Student: Here are the two chains. The target is an ANTAR domain-containing protein from Blastococcus: MVDPTGASEDEVAQLRRELGMVTRQAAHLERALASNRRIGVAVGIVMERHKVTADDAFGVLVKLSMERNEKLRDVAERIVGTGELPRPG

The starting binder is a nanobody: QVKLEESGGGLVQAGRSLRLSCAASEHDFIDYAFGWFRQAPGKERESVAVITDGGDFTSYADSVKGRFTISRDNAKKTLYLQMNSLKPEDTAVYYCAAINVYPDDEPSWGQGTQVTVSS

Backbone model:
């Protein structure tokens, strides 16, 4: 005989935590998708200018983001907008 | 934002080794790229080593290549910097940095750990 309520208080609390995590991840992915076009163009510019793989080019963007204390999207937009790369370090 | 805490700094003789750790307090550790930066007195902060979220890309400053190794342990949510053959020029405050590789986050920084290399 199953419990008519279907869930204990512990189960509800766990489901709330899980829902919170999934909701945050979904919002994060949605923002990432909205900016992916610019990041992808920047990766392509770096790949061509330095003749490196996409993974290496992405690593360059990550390094620049940390060095400049800027969001990854903002670094990408600067590269796309100027066509110039800072010196690799 | 992820919270970062460095440890493992201290005073060490030139030629010796030291390992720095950076503990991250975030569930989504695997979504972050990390780096180690350092700042000597009177100088600007400089990149020492970077590792991407997948670990496929690592980068090192020329001055530390062959001596320092960045690594990550996703299960322990910890970033490491192994520093071998230390030189007095390596003396600095060392900071770990993290960035979520999905857009809209600024990099996060730890408070720093002092490394002093004596002659």
């Amino acid at each position: 005989m199953v419990d008519p309520t279907g869930a204990s208080e512990d189960e509800v609390a766990q489901l709330r935590r899980e829902l919170g995590m999934v909701t945050r991840q979904a919002a994060h992915l949605e923002r990432a998708l909205a900016s992916n076009r610019r990041i992808g163009v920047a990766v392509g510019i770096v790949m061509e200018r330095h003749k490196v793989t996409a993974d290496d080019a992405f690593g360059v963007l990550v390094k620049l983001s940390m060095e400049r204390n800027e969001k990854l999207r903002d670094v990408a937009e600067r590269i796309v907008g100027t066509g110039e790369l800072p010196r690799p370090g | 934002q992820v919270k970062l805490e460095e440890s493992g700094g201290g005073l060490v003789q030139a030629g010796r080794s030291l390992r720095l750790s950076c503990a991250a307090s975030e569930h989504d550790f695997i979504d972050y790229a990390f780096g180690w930066f350092r700042q000597a007195p009177g100088k600007e902060r400089e990149s020492v080593a970077v590792i991407t979220d997948g670990g496929d890309f690592t980068s090192y400053a020329d001055s530390v290549k062959g001596r320092f190794t960045i690594s990550r342990d996703n299960a322990k949510k910890t970033l490491y910097l192994q520093m071998n053959s230390l030189k007095p020029e390596d003396t600095a405050v060392y900071y770990c940095a993290a960035i979520n590789v999905y857009p809209d986050d600024e990099p996060s920084w730890g408070q720093g750990t002092q490394v002093t290399v004596s002659s």

How does it sit, numbering each chain sequentially?

Tutor: Everything said here about structure and binding comes from computation, not measurement. The nanobody lies against a mostly helical surface. Its A33, V50 and F57 meet the target's V62, K63 and D56/G59, respectively, while framework F37 covers M66 and E67. In CDR3, I99 contacts the target's M66 and L72, V101 meets F58, and D104 forms salt bridges with R31 and R73. Binder residues E106, P107 and W109 line the target's N69–K71 loop.

Student: Is Y102F, in the binder's CDR3, tolerated without loss of affinity?

Tutor: Yes, predicted affinity is unchanged. Tyrosine rests against the target's H28 and A32, while phenylalanine keeps only A32. The hydroxyl seems dispensable, and the starting design remains the best so far.

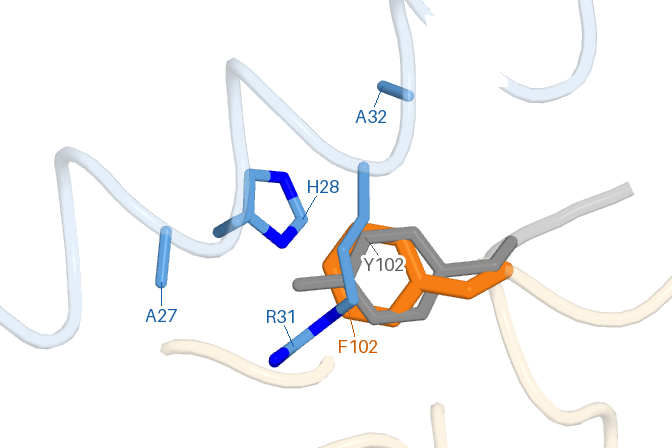
Y102F near target A27, H28, R31 and A32, with the old binder overlaid on the new pose, the old side chain gray, the new one orange and target residues blue. Only one of the repeated predictions is pictured each time, with dashes for its possible hydrogen bonds; the text goes by what most predictions agree on, which may be fewer bonds.

Student: What would you expect D105N to do to binding strength?

Tutor: Probably nothing. This CDR3 aspartate only grazes the target's K71, and asparagine grazes K71 and L72, so the charge seems to contribute little. Binder Y102 also loses its hold on H28 and A32, at no evident cost.

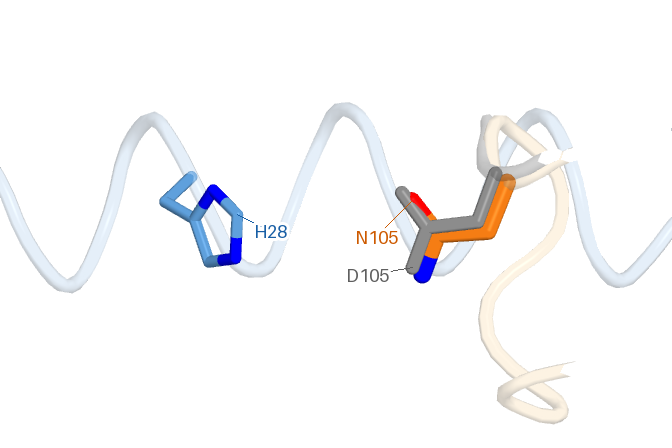
D105N, with target H28 drawn.

Student: With F57M in CDR2 and Y102L together, what would you anticipate?

Tutor: A predicted decline. The original rings lie against the target's D56 and G59, and H28 and A32, respectively. The variant cannot be placed reliably, so its contacts are unknown, and this step cannot apportion blame between the swaps.

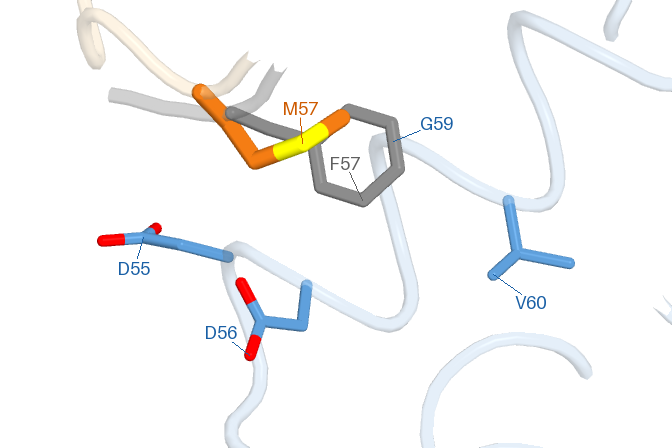
F57M, overlaid on the earlier pose, near target D55, D56, G59 and V60.

Student: What is the expected outcome of D104N with D105E?

Tutor: Probably unchanged binding. Binder position 104 trades its salt bridges with R31 and R73 for contact with the target's L72 and R73, including hydrogen bonds to their backbone, which may compensate. Position 105 still just brushes K71.

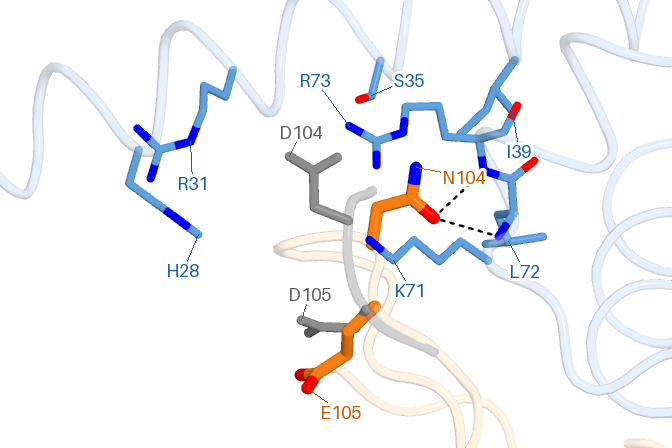
D104N and D105E near target R31, K71, L72 and R73.

Student: Is D104E tolerated?

Tutor: Yes, with no change in predicted affinity. The longer acid lies against the target's R73 and keeps that salt bridge but loses the one to R31, which therefore looks optional.

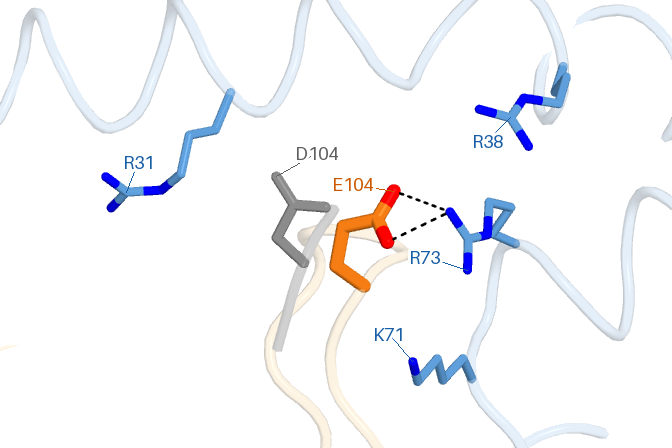
D104E near target R31, R38, K71 and R73.

Student: What would you expect I99F to do to binding?

Tutor: Probably weaken it. This CDR3 isoleucine nestles against the target's hydrophobic M66 and L72. With phenylalanine, no dependable pose emerges. A rigid ring may be too bulky for that space.

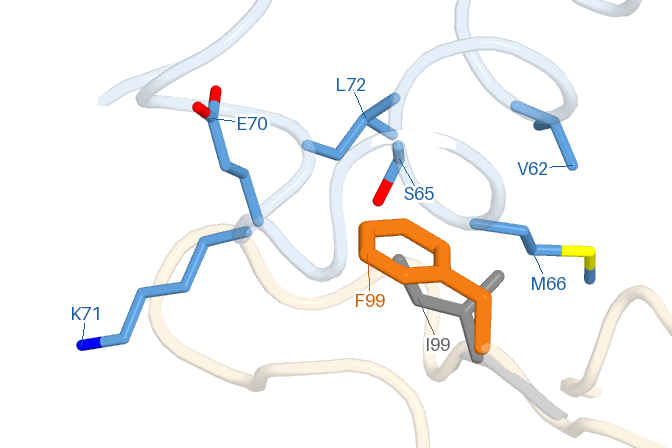
I99F, overlaid on the earlier pose, near target V62, S65, M66 and L72.

Student: What would you anticipate from T52G in CDR2?

Tutor: Essentially no change in predicted binding. Threonine only skims the target's G59, and glycine makes no lasting contact, so there is apparently little to lose.

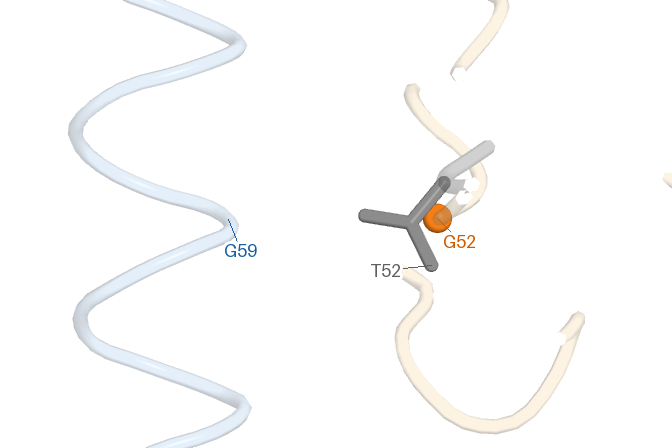
T52G near target G59.

Student: What is the expected outcome of I99M?

Tutor: Probably unchanged binding. Methionine keeps the target's L72 and exchanges M66 for S65. It is hydrophobic but flexible, so it may adapt where phenylalanine cannot.

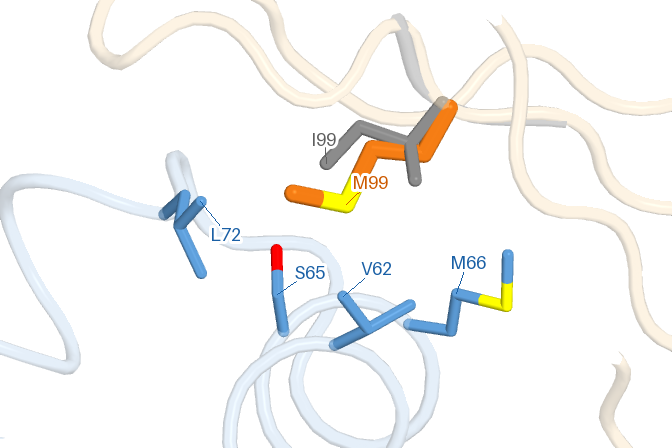
I99M near target V62, S65, M66 and L72, with the old binder overlaid on the new pose.

Student: Is Y102D tolerated?

Tutor: Yes, predicted affinity holds. Aspartate gives up tyrosine's contacts with the target's H28 and A32 and finds no stable replacement. Even the ring appears unnecessary.

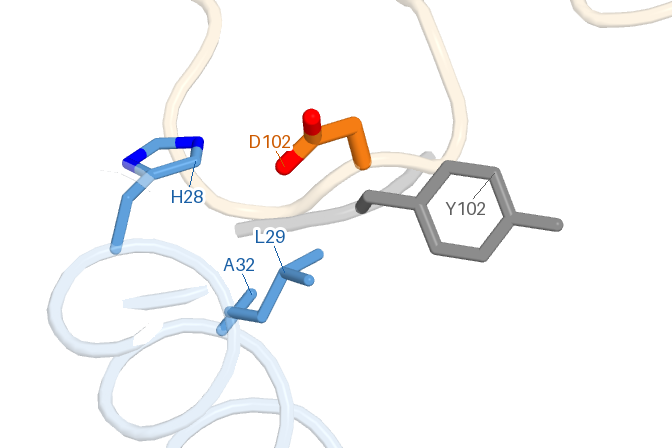
Y102D near target H28, L29 and A32.

Student: What would you expect A98V to do?

Tutor: Probably weaken binding. This alanine at the base of CDR3 has only slight contact with the target's M66, and the valine variant has no trustworthy pose. Branching might disturb the loop's footing, though the contacts cannot establish that. We are still on the starting design.

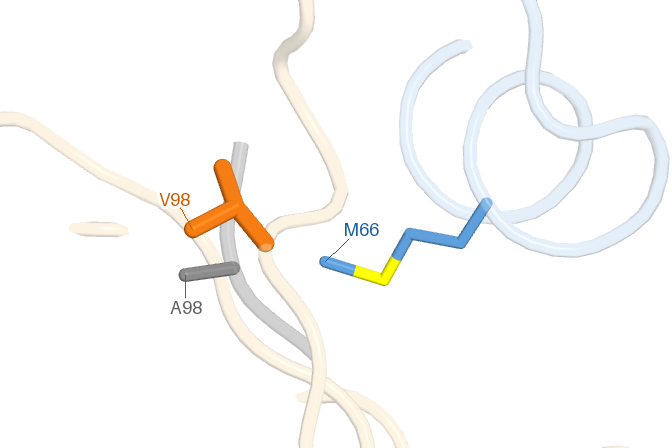
A98V, overlaid on the earlier pose, near target M66.

Student: What would you anticipate from G54N in CDR2 together with I99V?

Tutor: A predicted improvement, making this the best design so far. Glycine has no steady partner, whereas asparagine lightly touches the target's D55. Valine keeps M66 but has less hold on L72, and binder Y102 slips from H28. A polar neighbor for D55 or a smaller side chain beside M66 could help, but neither swap can be credited alone.

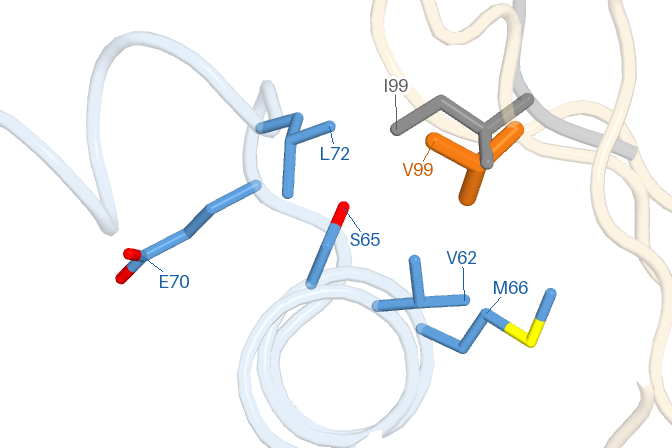
I99V near target V62, S65, M66 and L72.

Student: On that new background, what is the expected outcome of Y102L?

Tutor: Probably unchanged binding. Tyrosine now merely brushes the target's A32 and N36, and leucine has no consistent contact. That points toward F57M as the trouble in the earlier pair, although the background differs.

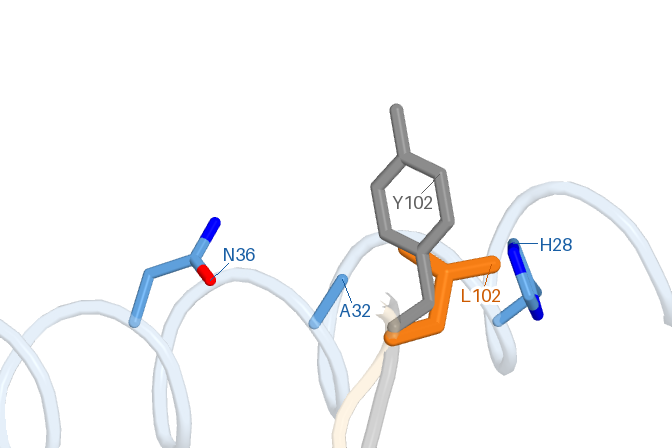
Y102L near target H28, A32 and N36.

Student: Is D56N, in the binder's CDR2, tolerated?

Tutor: Yes, and predicted affinity even improves, so we carry it forward. The binder's aspartate sits close to the target's D55, negative against negative. Asparagine is similar in size but neutral, and it rests against D55 and hydrogen-bonds to it. Binder N54 gains a hydrogen bond to D55 too. Replacing repulsion with a donor plausibly explains the gain.

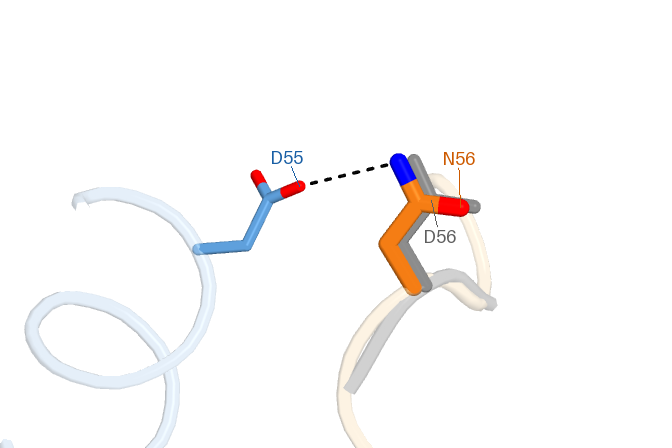
Binder D56N near target D55.

Student: What would you expect F57K to do to binding?

Tutor: Probably weaken it. Phenylalanine here covers the target's D56, G59 and G89. Lysine reaches the target's D55 and D56, forming a salt bridge with the latter, but leaves both glycines, and binder N54 and N56 lose their hydrogen bonds to D55. The new charge pair apparently cannot repay those losses.

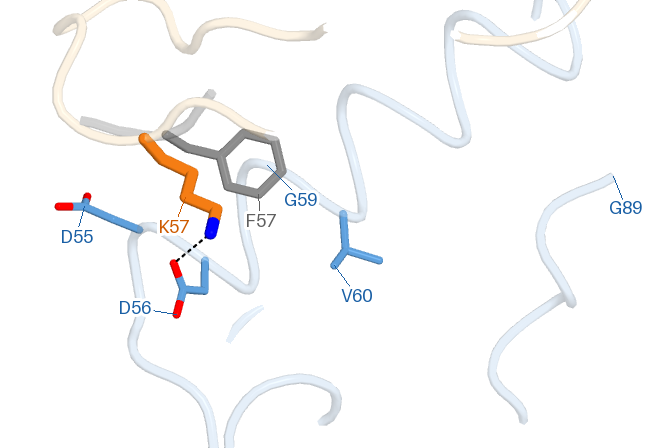
F57K near target D55, D56, G59 and G89.

Student: What would you anticipate from P103Q in CDR3?

Tutor: An improvement in predicted binding, and it joins the best design so far. Both residues only graze the target's H28, so direct contact does not explain it. Binder D104 gains a salt bridge with K71, while N54 loses its hydrogen bond to D55 and V99 loses a contact with L72. Removing proline's constraint may let the loop settle differently.

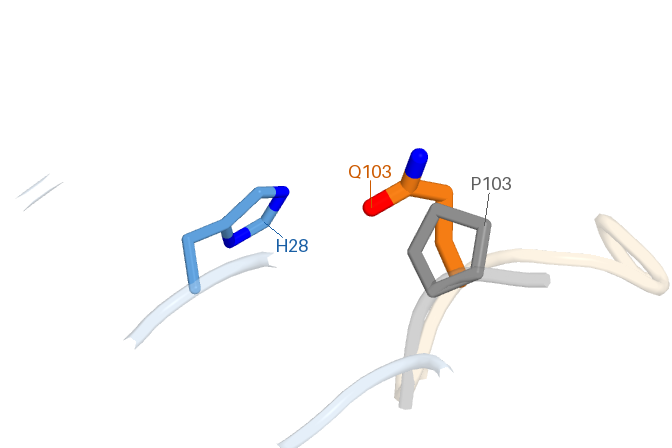
P103Q near target H28.

Student: What is the expected outcome of D105E?

Tutor: Probably unchanged binding. Either acid just skims the target's K71 and L72. Binder N54 regains its hydrogen bond to D55 without evident benefit, so that bond does not look decisive.

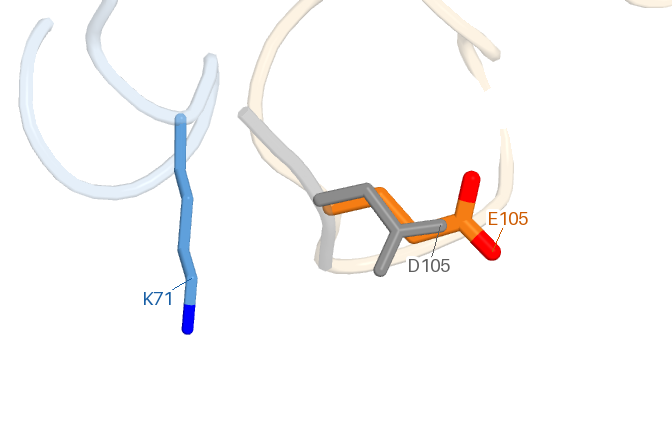
D105E near target K71.

Student: Is V50I, in CDR2, tolerated?

Tutor: Yes, with predicted affinity unchanged, so valine stays. Both side chains lean on the target's K63. Binder V99 and V101 pick up L72, and N54 bonds to D55, but these added contacts bring no clear gain.

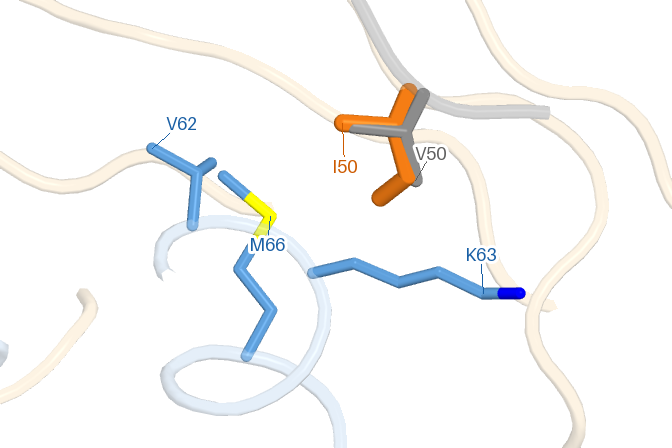
V50I near target V62, K63 and M66.

Student: What would you expect D104N to do by itself?

Tutor: Probably nothing to binding. Aspartate's salt bridges with the target's K71 and R73 disappear, but asparagine still lies against both. As in the earlier pair, the charge seems optional.

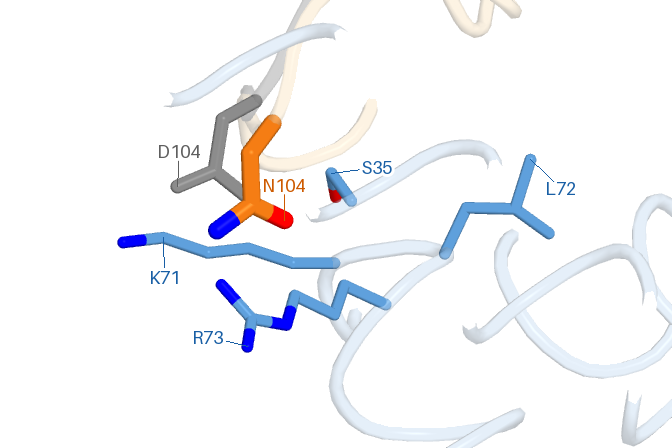
D104N near target S35, K71, L72 and R73.

Student: What would you anticipate from G35P in CDR1?

Tutor: A large predicted decline. Glycine makes only faint contact with the target's M66, and the proline variant finds no credible pose. Proline restricts the backbone and removes a hydrogen-bond donor, so it may distort the strand supporting this binding face.

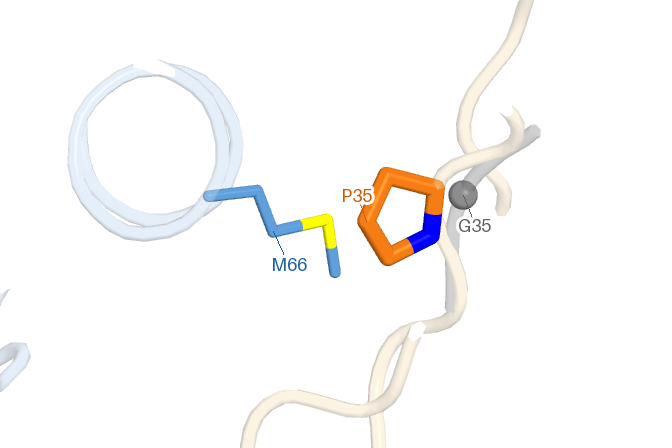
G35P, overlaid on the earlier pose, near target M66.

Student: Which design is best overall?

Tutor: The one carrying G54N, D56N, I99V and P103Q. It is predicted to bind far better than the start, with moderate confidence in the interface. Its sequence is: QVKLEESGGGLVQAGRSLRLSCAASEHDFIDYAFGWFRQAPGKERESVAVITDNGNFTSYADSVKGRFTISRDNAKKTLYLQMNSLKPEDTAVYYCAAVNVYQDDEPSWGQGTQVTVSS

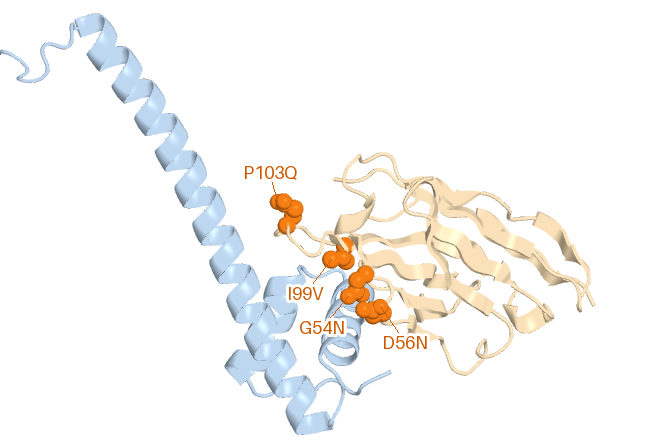
The final complex, with the target pale blue, the binder pale orange and the changed side chains as orange spheres.

Student: So what does this target want from a binder?

Tutor: The predictions favor a close hydrophobic fit around the target's M66, supplied by binder F37, A97, V99 and P107. Binder A33, V50 and V101 extend that surface over V62, K63 and F58. Position 99 suits a nonaromatic hydrophobic side chain, and position 57 favors its phenylalanine against the target's D56 and G59.

Beside the target's D55, the predictions favor a neutral hydrogen-bond donor at binder position 56. At the other edge, binder W109 hydrogen-bonds to N69, E106 lies against K71, and position 104 meets R73 with either an acid or an amide. Glutamine is favored over proline at 103, while 52, 102 and 105 tolerate the swaps tried.

The changes they disfavor are an acid at binder position 56, lysine at 57, a ring at 99, valine at 98 and, above all, proline at 35. Those last two positions hardly contact the target, yet appear to need their small side chains or unrestricted backbone.